# Changing an antibody Fv at its interface with TsaE

TsaE is a bacterial ATPase involved in making the tRNA modification threonylcarbamoyladenosine. The site here covers its glycine-rich phosphate-binding loop (P-loop) and the surrounding surface.

Target sequence: MSVRQELLLPDLAAMEAWGAQIAQNLRAGDVVALEGGLGAGKTTLARAIIRAMGHEGEVPSPSFAIIEVYDALPLPLVHADFYRLSHPAEAEELGLEDYRAGGVLLAEWPTHAGGFAHEAGCLSITLEFMEDGRRAIVEAGEDWLGRLPCL

Starting Fv: VH: QVQLQQSGPRLVRPSQTLSLTCAISGDSITSDRYMYSWIRQSPSRGLEWLGRTDVSGNGENYYAVSVKSRITVNPDTSRNQFTLQLNSVTPEDTALYYCARELITDSDTLVVDYWGQGTLVTVSS VL: QSALTQPASVSGSPGQSITISCTGTSSDSGFFFYVSWYQQHPDKAPKVLLYDVNKRASGVSSRFSGSKSGNTASLTISGLQAEDQADYHCSSLGRSDSLVFGGGTKLTVL

Modelled complex:
């Protein structure tokens, strides 16, 4: 991890605006790793990113299907929720590397799949409860140098 | 349809352990989708969530702070059941006890989509 | 560990619309305040009506609807019927993945 940043997200509009900024800076091969407890806003931020990348329609939670594919976008994206994984090997058995090839991985509960923080293209985001809104702790891999989103 | 059928004694003496069992039909306690919990209801406290078991996860159990030192929720996967044990009960533990199924929603929150029939447990000497 | 506040009782006449409120504390932030609603008839277990604020559970009449504003969620029952007389409970996610319930609201149909 080469860069660490914190920001406050006081309301839904701030979350959506930040998701749009992240989306504008994504490249093929990137991972956005979303951490935080239930209700912290991981899925809300994921939806903001997906919609800002050009998706029209519903963005279902992948907590059941584990993986939802958005391959019609100009930059293909896979949205995954690893909450139910017991072992990282289960992600390999699902074919995660095939799904993410050539696009972006948006991963909720990433440590259940072995984590992605070691990847140079990984943007790690931890969402924490605050009395008024959420705090985001962002840790960026080397490939994000010079392209971190502005607030 | 999913049904949650409760069983257990209705009278428990102070300082003893309250034990209840919930049998699940129409679903598996090892389901990837659901967690199973105990909730109680009394006139003074209303509905009060007590704790859960999540067999499909890492086997983690979660308990309410108010009872955490006294409660155990255990799965029995071979019988498709789970149990509540509440130690060292007092008359303030007198309540209607429900077992329940919990679902994580699309908004990363929880809903209880099925409730057992309820068991009124009286703690009295 | 958030508390949820509901009115103790509400009443209405058949055909009217009524609203039951559920207010969280400031520690809930309001930002991700999501509420489920349960109906409980006398001597019966609760049953789910709504989740995620406004989504109806399977088989629930469209007369039941939900909304939120900040830290306050609302259950609205339109076209009130005698069988709607029951207790109504709200619930939300608490800290450490717990569930929190409101104190309940007794609806009387006059």
């Amino acid at each position: 991890m080469s860069v660490r940043q914190e920001l406050l997200l006081p309301d839904l509009a701030a979350m959506e605006a930040w998701g749009a900024q992240i989306a504008q800076n994504l490249r093929a091969g990137d991972v956005v790793a979303l951490e935080g407890g239930l209700g912290a806003g991981k899925t809300t931020l994921a939806r903001a990113i997906i919609r800002a990348m050009g998706h029209e329609g519903e963005v279902p939670s992948p907590s059941f299907a584990i993986i939802e594919v958005y391959d019609a976008l100009p930059l293909p994206l896979v949205h995954a929720d690893f909450y139910r994984l017991s072992h990282p090997a289960e992600a390999e058995e699902l074919g995660l590397e095939d799904y993410r090839a050539g696009g972006v991985l948006l991963a909720e509960w990433p440590t259940h799949a072995g984590g992605f923080a070691h990847e140079a293209g990984c943007l790690s985001i931890t969402l924490e409860f605050m009395e008024d809104g959420r705090r985001a702790i962002v840790e960026a891999g080397e490939d994000w140098l010079g392209r971190l989103p502005c607030l | 349809q999913v049904q949650l059928q409760q069983s257990g004694p209705r009278l428990v003496r102070p300082s003893q352990t309250l034990s209840l069992t919930c049998a699940i039909s129409g679903d598996s306690i090892t389901s990837d989708r659901y967690m199973y919990s105990w909730i109680r209801q009394s006139p003074s406290r209303g509905l009060e969530w007590l704790g859960r078991t999540d067999v499909s996860g890492n086997g983690e159990n979660y308990y309410a702070v108010s009872v955490k030192s006294r409660i155990t929720v255990n799965p029995d996967t071979s019988r498709n059941q789970f149990t509540l044990q509440l130690n060292s009960v007092t008359p303030e533990d007198t309540a209607l006890y429900y077992c329940a199924r919990e679902l994580i929603t699309d908004s990363d929150t929880l809903v209880v989509d099925y409730w057992g029939q309820g068991t009124l447990v009286t703690v009295s000497s | 560990q958030s508390a949820l506040t509901q009115p103790a009782s509400v009443s209405g006449s058949p055909g009217q619309s009524i609203t039951i409120s559920c207010t969280g504390t400031s520690s809930d932030s309001g930002f991700f305040f999501y509420v489920s609603w349960y109906q409980q008839h006398p001597d019966k277990a609760p049953k789910v009506l709504l989740y995620d604020v406004n989504k109806r559970a399977s088989g629930v009449s469209s007369r039941f609807s939900g909304s939120k504003s900040g830290n306050t969620a609302s259950l609205t029952i339109s076209g009130l019927q005698a069988e709607d007389q029951a207790d109504y409970h709200c619930s939300s996610l608490g800290r450490s993945d717990s569930l929190v319930f409101g104190g309940g609201t007794k609806l009387t149909v006059l």

All structures and binding changes here come from computational modelling, not measurement. Numbering is sequential along each chain, not by an antibody scheme. Binder residues are marked VH or VL, and the rest are TsaE's. Each variant is compared with its parent, the best design so far.

## VL Ser26 to Asn

In the modelled complex, this variant binds about as favorably as the parent. VL Ser26, in CDR-L1, only grazes Glu131, and the longer Asn finds no lasting partner. The parent stays.

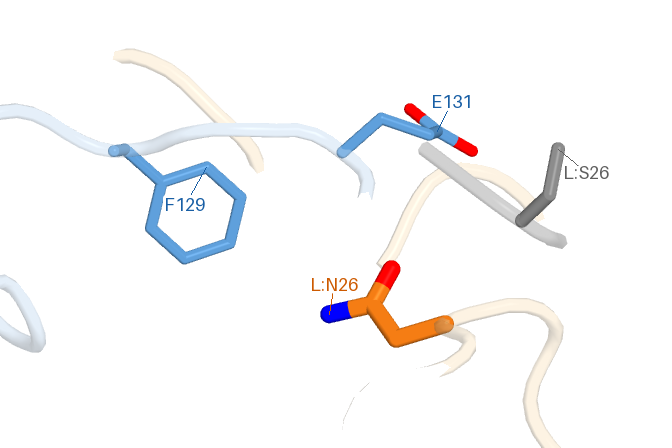
VL Ser26 to Asn, with the old side chain gray, the new one orange, and target Phe129 and Glu131 blue. The close-ups each come from a single predicted structure, whose polar contacts are dashed; the description keeps to bonds found in a majority of the models.

## VL Asp97 to Ser

Predicted binding improves, and the change is kept. In CDR-L3, VL Asp97 lies against Leu38, whereas Ser just brushes Gly37 and Leu38. Removing a charge from beside a hydrophobic side chain may be what helps. Nearby, VL Phe33 takes over contacts with Met15 and Arg134 from VL Phe32.

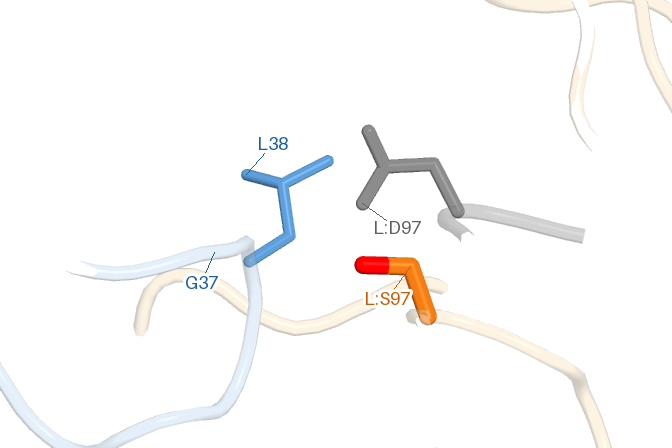
VL Asp97 to Ser beside target Gly37 and Leu38.

## VH Asp106 to Asn, VL Phe31 to Tyr and VL Leu93 to Val

With these changes, the Fv is expected to grip TsaE more tightly, so all three carry forward. VH Asn106, in CDR-H3, keeps a backbone hydrogen bond to Arg47 and adds one with Ser61. VL Phe31 only skims Glu131 and Arg134, while Tyr settles against Asp11 and Gly133 and makes backbone hydrogen bonds with Met130 and Arg134. VL Val93 retains the Leu38 contact and adds Gly39. The loops appear better seated, though no single change can be credited.

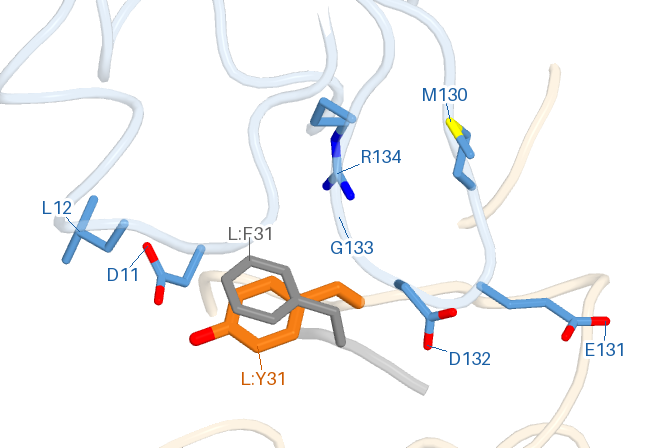
VL Phe31 to Tyr among target residues including Asp11, Met130, Gly133 and Arg134.

## VH Asp32 to Ser and VH Ile104 to Arg

This pair makes a tighter predicted binder, which becomes the parent. VH Ile104 touches only Leu38. Arg keeps that contact, adds Tyr83 and is long enough to form a salt bridge with Asp81. In CDR-H1, VH residue 32 trades a backbone hydrogen bond to Arg84 for packing against it.

The pose also shifts: VH Ser107 moves against Gly39 and Lys42, while VH Asp108 gives up its bonds to them. Either change, or the reseating, could account for the gain.

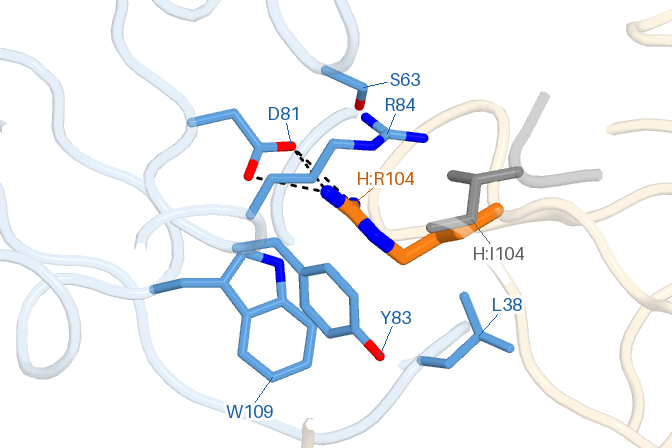
VH Ile104 to Arg with target Leu38, Asp81 and Tyr83.

## VH Ser107 to Phe and VL Phe33 to Asp

In the model, this variant binds far less favorably and is dropped. It has no reliable pose, so only the parent offers clues. There, VH Ser107 hydrogen-bonds to Asp81, Glu108 and Trp109, in a polar pocket probably too cramped for Phe. VL Phe33 rests on Leu12, Gly41 and Thr44, where Asp would replace a hydrophobic ring with a charge.

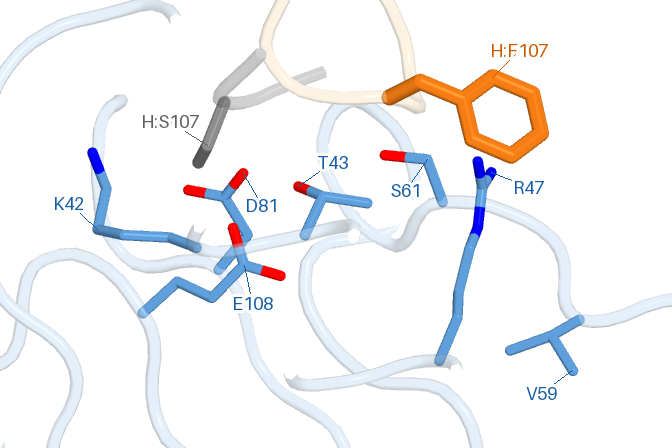
VH Ser107 to Phe, laid onto the parent's pose, near target Lys42, Thr43, Asp81 and Glu108.

## VH Arg104 to Ile and VL Arg95 to Ser

Computed binding is badly impaired, and the parent stands. VH Ile104 still contacts Leu38 and Tyr83 but cannot pair with Asp81. VL Arg95, in CDR-L3, hydrogen-bonds to the backbone of Met130 and Glu131, while the short Ser makes no stable contact. The pose shifts, and either lost anchor could be responsible.

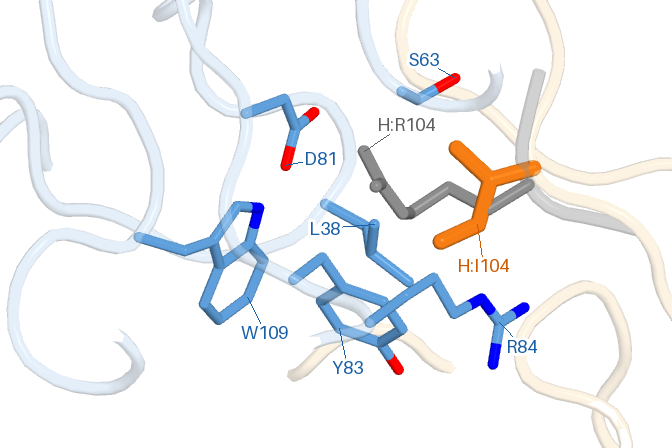
VH Arg104 to Ile with target Leu38, Asp81 and Tyr83.

## VH Leu103 to Gly, VH Asn106 to Ile and VL Arg95 to Tyr

These changes are predicted to loosen the grip greatly, so none is kept. VH residue 106 moves from Thr43 to Phe64, and VL Tyr95 lies against Phe129 and Met130 without Arg's hydrogen bonds. VH residue 103 has no persistent contact either way, though Gly could make CDR-H3 floppier. In the shifted pose, VH Ser107 loses P-loop contacts and VH Asp108 approaches the like-charged Glu108.

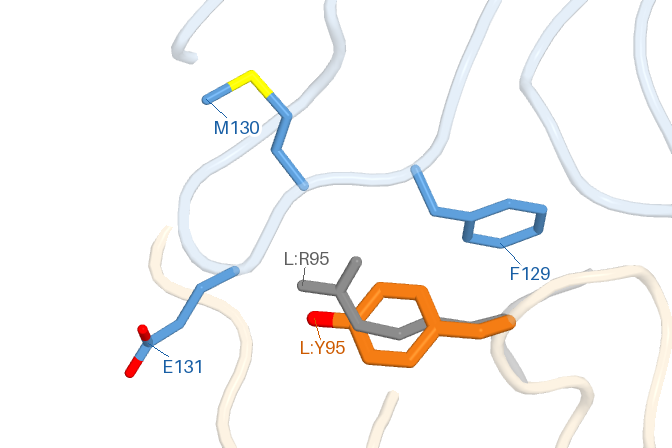
VL Arg95 to Tyr, with the parent laid onto the new pose, near target Phe129, Met130 and Glu131.

## VL Gly30 to Val

The modelled Fv becomes neither clearly tighter nor weaker, so Gly stays. VL Gly30 shares a backbone hydrogen bond with Leu12, and Val has no lasting contact. That bond seems dispensable.

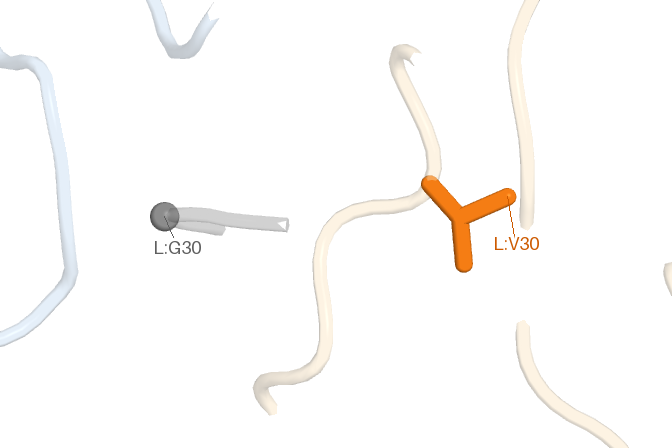
VL Gly30 to Val, with the parent laid onto the new pose and no target residue close enough to draw.

## VH Asp108 to Asn and VL Gly30 to Lys

The computed complex is far less favorable, and the variant is discarded. No dependable pose emerges. In the parent, VH Asp108 hydrogen-bonds to the backbone of Gly41, Lys42, Thr43 and Thr44, much as a phosphate would. Neutral Asn probably suits this anion-binding site poorly, although VL Lys30, replacing the Gly beside Leu12, may also contribute.

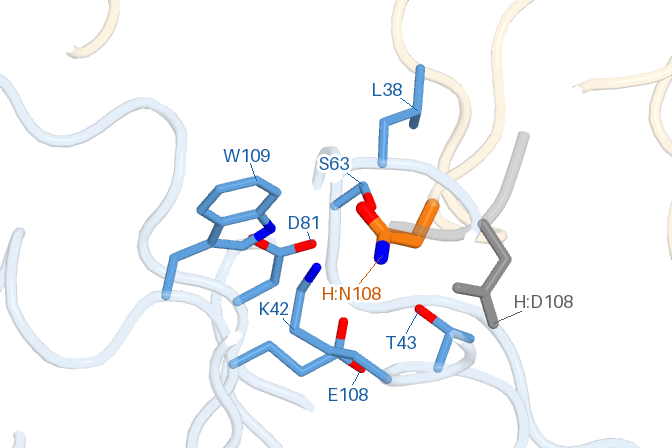
VH Asp108 to Asn, laid onto the parent's pose, near target Lys42, Thr43, Asp81 and Glu108.

## VH Asp108 to Ser

Predicted binding is severely impaired, so Asp stays. Again the model cannot place the Fv with confidence. Because this change comes alone, it ties the loss to VH Asp108: Ser presumably lacks both the charge and the reach to engage the P-loop's backbone amides.

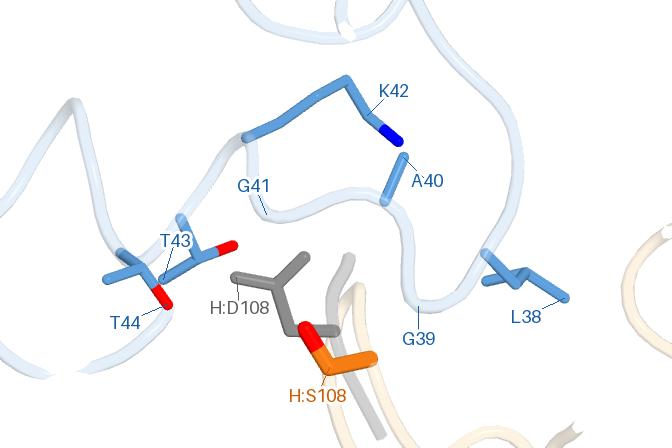
VH Asp108 to Ser beside target Leu38 through Thr44.

## VH Arg104 to Asn, VL Tyr34 to Ser and VL Val93 to Tyr

This variant is expected to hold TsaE more loosely and is set aside. VH Asn104 hydrogen-bonds to Tyr83 and Arg84 but gives up the Asp81 salt bridge. VL Ser34 loses Tyr's hydrogen bond to Arg47. VL Tyr93 touches Gly39 as well as Leu38, but the new contacts apparently do not cover the losses.

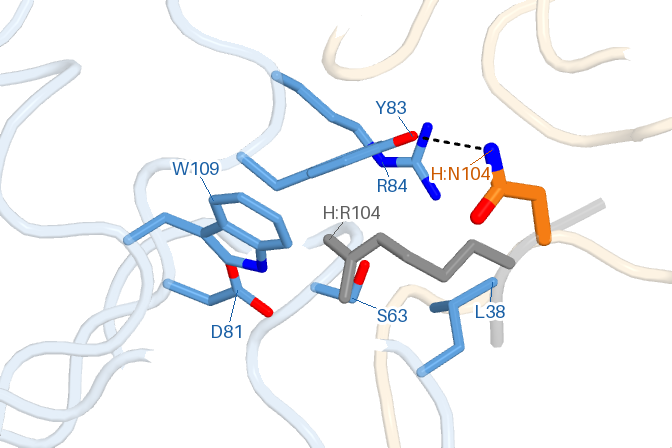
VH Arg104 to Asn with target Asp81, Tyr83 and Arg84.

## VH Arg33 to Asp and VH Asn106 to Trp

The pair gives a much weaker predicted binder and is not kept. In the parent, VH Arg33 lies against Arg84 and VH Asn106 against Thr43. Asp might look like a good partner for Arg84, while Trp may crowd the P-loop's edge, but without a trustworthy pose the cause is unresolved.

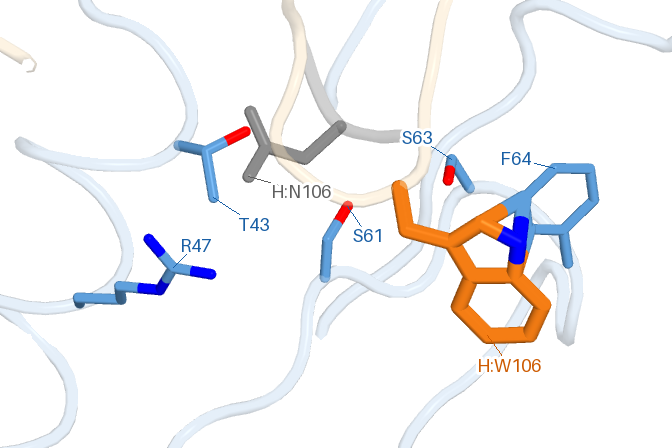
VH Asn106 to Trp near target Thr43, Arg47, Ser61 and Phe64.

## VL Ser96 to Tyr

In the modelled complex, this variant binds more favorably and becomes the parent. VL Ser96, in CDR-L3, hardly reaches Phe129, whereas Tyr packs against it, plausibly a favorable pairing of aromatic rings. Elsewhere, VL Tyr31 gains contact with Leu12 and VL Lys55 forms a salt bridge with Glu58.

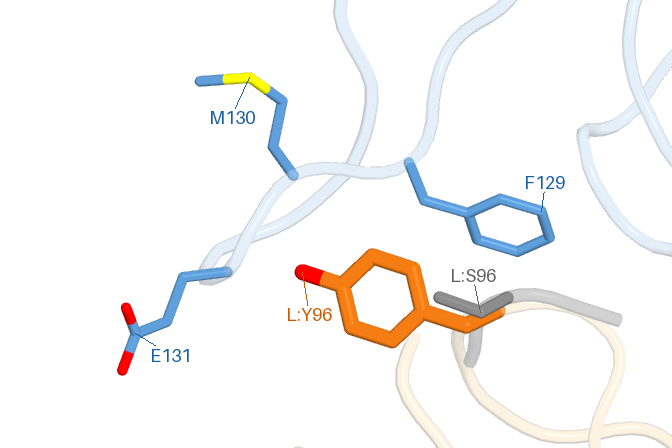
VL Ser96 to Tyr beside target Phe129, Met130 and Glu131.

## VH Arg104 to Tyr and VH Leu110 to Val

Computed binding improves, and both changes are kept. In this parent, VH Arg104 contacts only Tyr83, with no salt bridge. Tyr fits against Leu38, Ser63, Asp81 and Tyr83 and hydrogen-bonds to Asp81 and Trp109, so a ring with a polar tip seems to suit this mixed pocket. VH Val110, also in CDR-H3, sits against Leu38, which the old side chain only grazes. Either change may contribute.

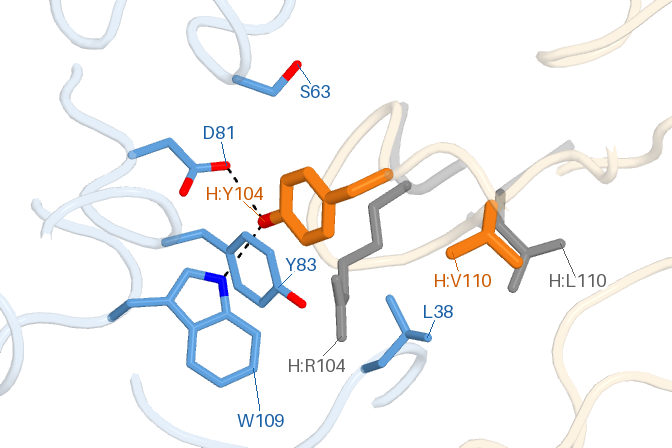
VH Arg104 to Tyr and VH Leu110 to Val with target Leu38, Ser63, Asp81, Tyr83 and Trp109.

## What TsaE wants from a binder

That last variant is the best overall, with a confidently modelled interface and far better predicted binding than the start. It carries VH Ser32, Tyr104, Asn106 and Val110, plus VL Tyr31, Val93, Tyr96 and Ser97.

Final Fv: VH: QVQLQQSGPRLVRPSQTLSLTCAISGDSITSSRYMYSWIRQSPSRGLEWLGRTDVSGNGENYYAVSVKSRITVNPDTSRNQFTLQLNSVTPEDTALYYCARELYTNSDTVVVDYWGQGTLVTVSS VL: QSALTQPASVSGSPGQSITISCTGTSSDSGYFFYVSWYQQHPDKAPKVLLYDVNKRASGVSSRFSGSKSGNTASLTISGLQAEDQADYHCSSVGRYSSLVFGGGTKLTVL

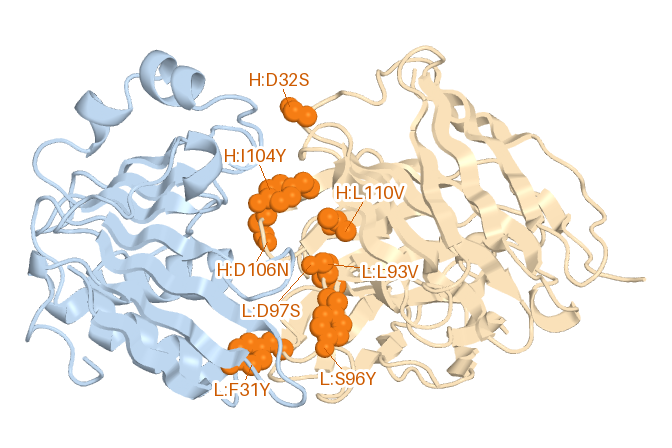
The final complex, with TsaE pale blue, the Fv pale orange and side chains that differ from the start as orange spheres.

The predictions favor a carboxylate at VH 108 in the P-loop, an aromatic ring at VL 96 against Phe129, and a small neutral residue at VL 97 beside Leu38. Single changes support each of these.

Grouped changes suggest, less firmly, a small hydroxyl at VH 107, a modest polar residue at VH 106, and a side chain at VH 104 that both packs and bonds to Asp81. They also favor aromatics at VL 31, 33 and 34, and compact hydrophobic residues at VH 110 and VL 93 around Leu38.

Above all, the predictions argue against removing the charge at VH 108. Bulky residues at VH 106 or 107 and replacement of VL Arg95 also look risky, though each appears only alongside other changes.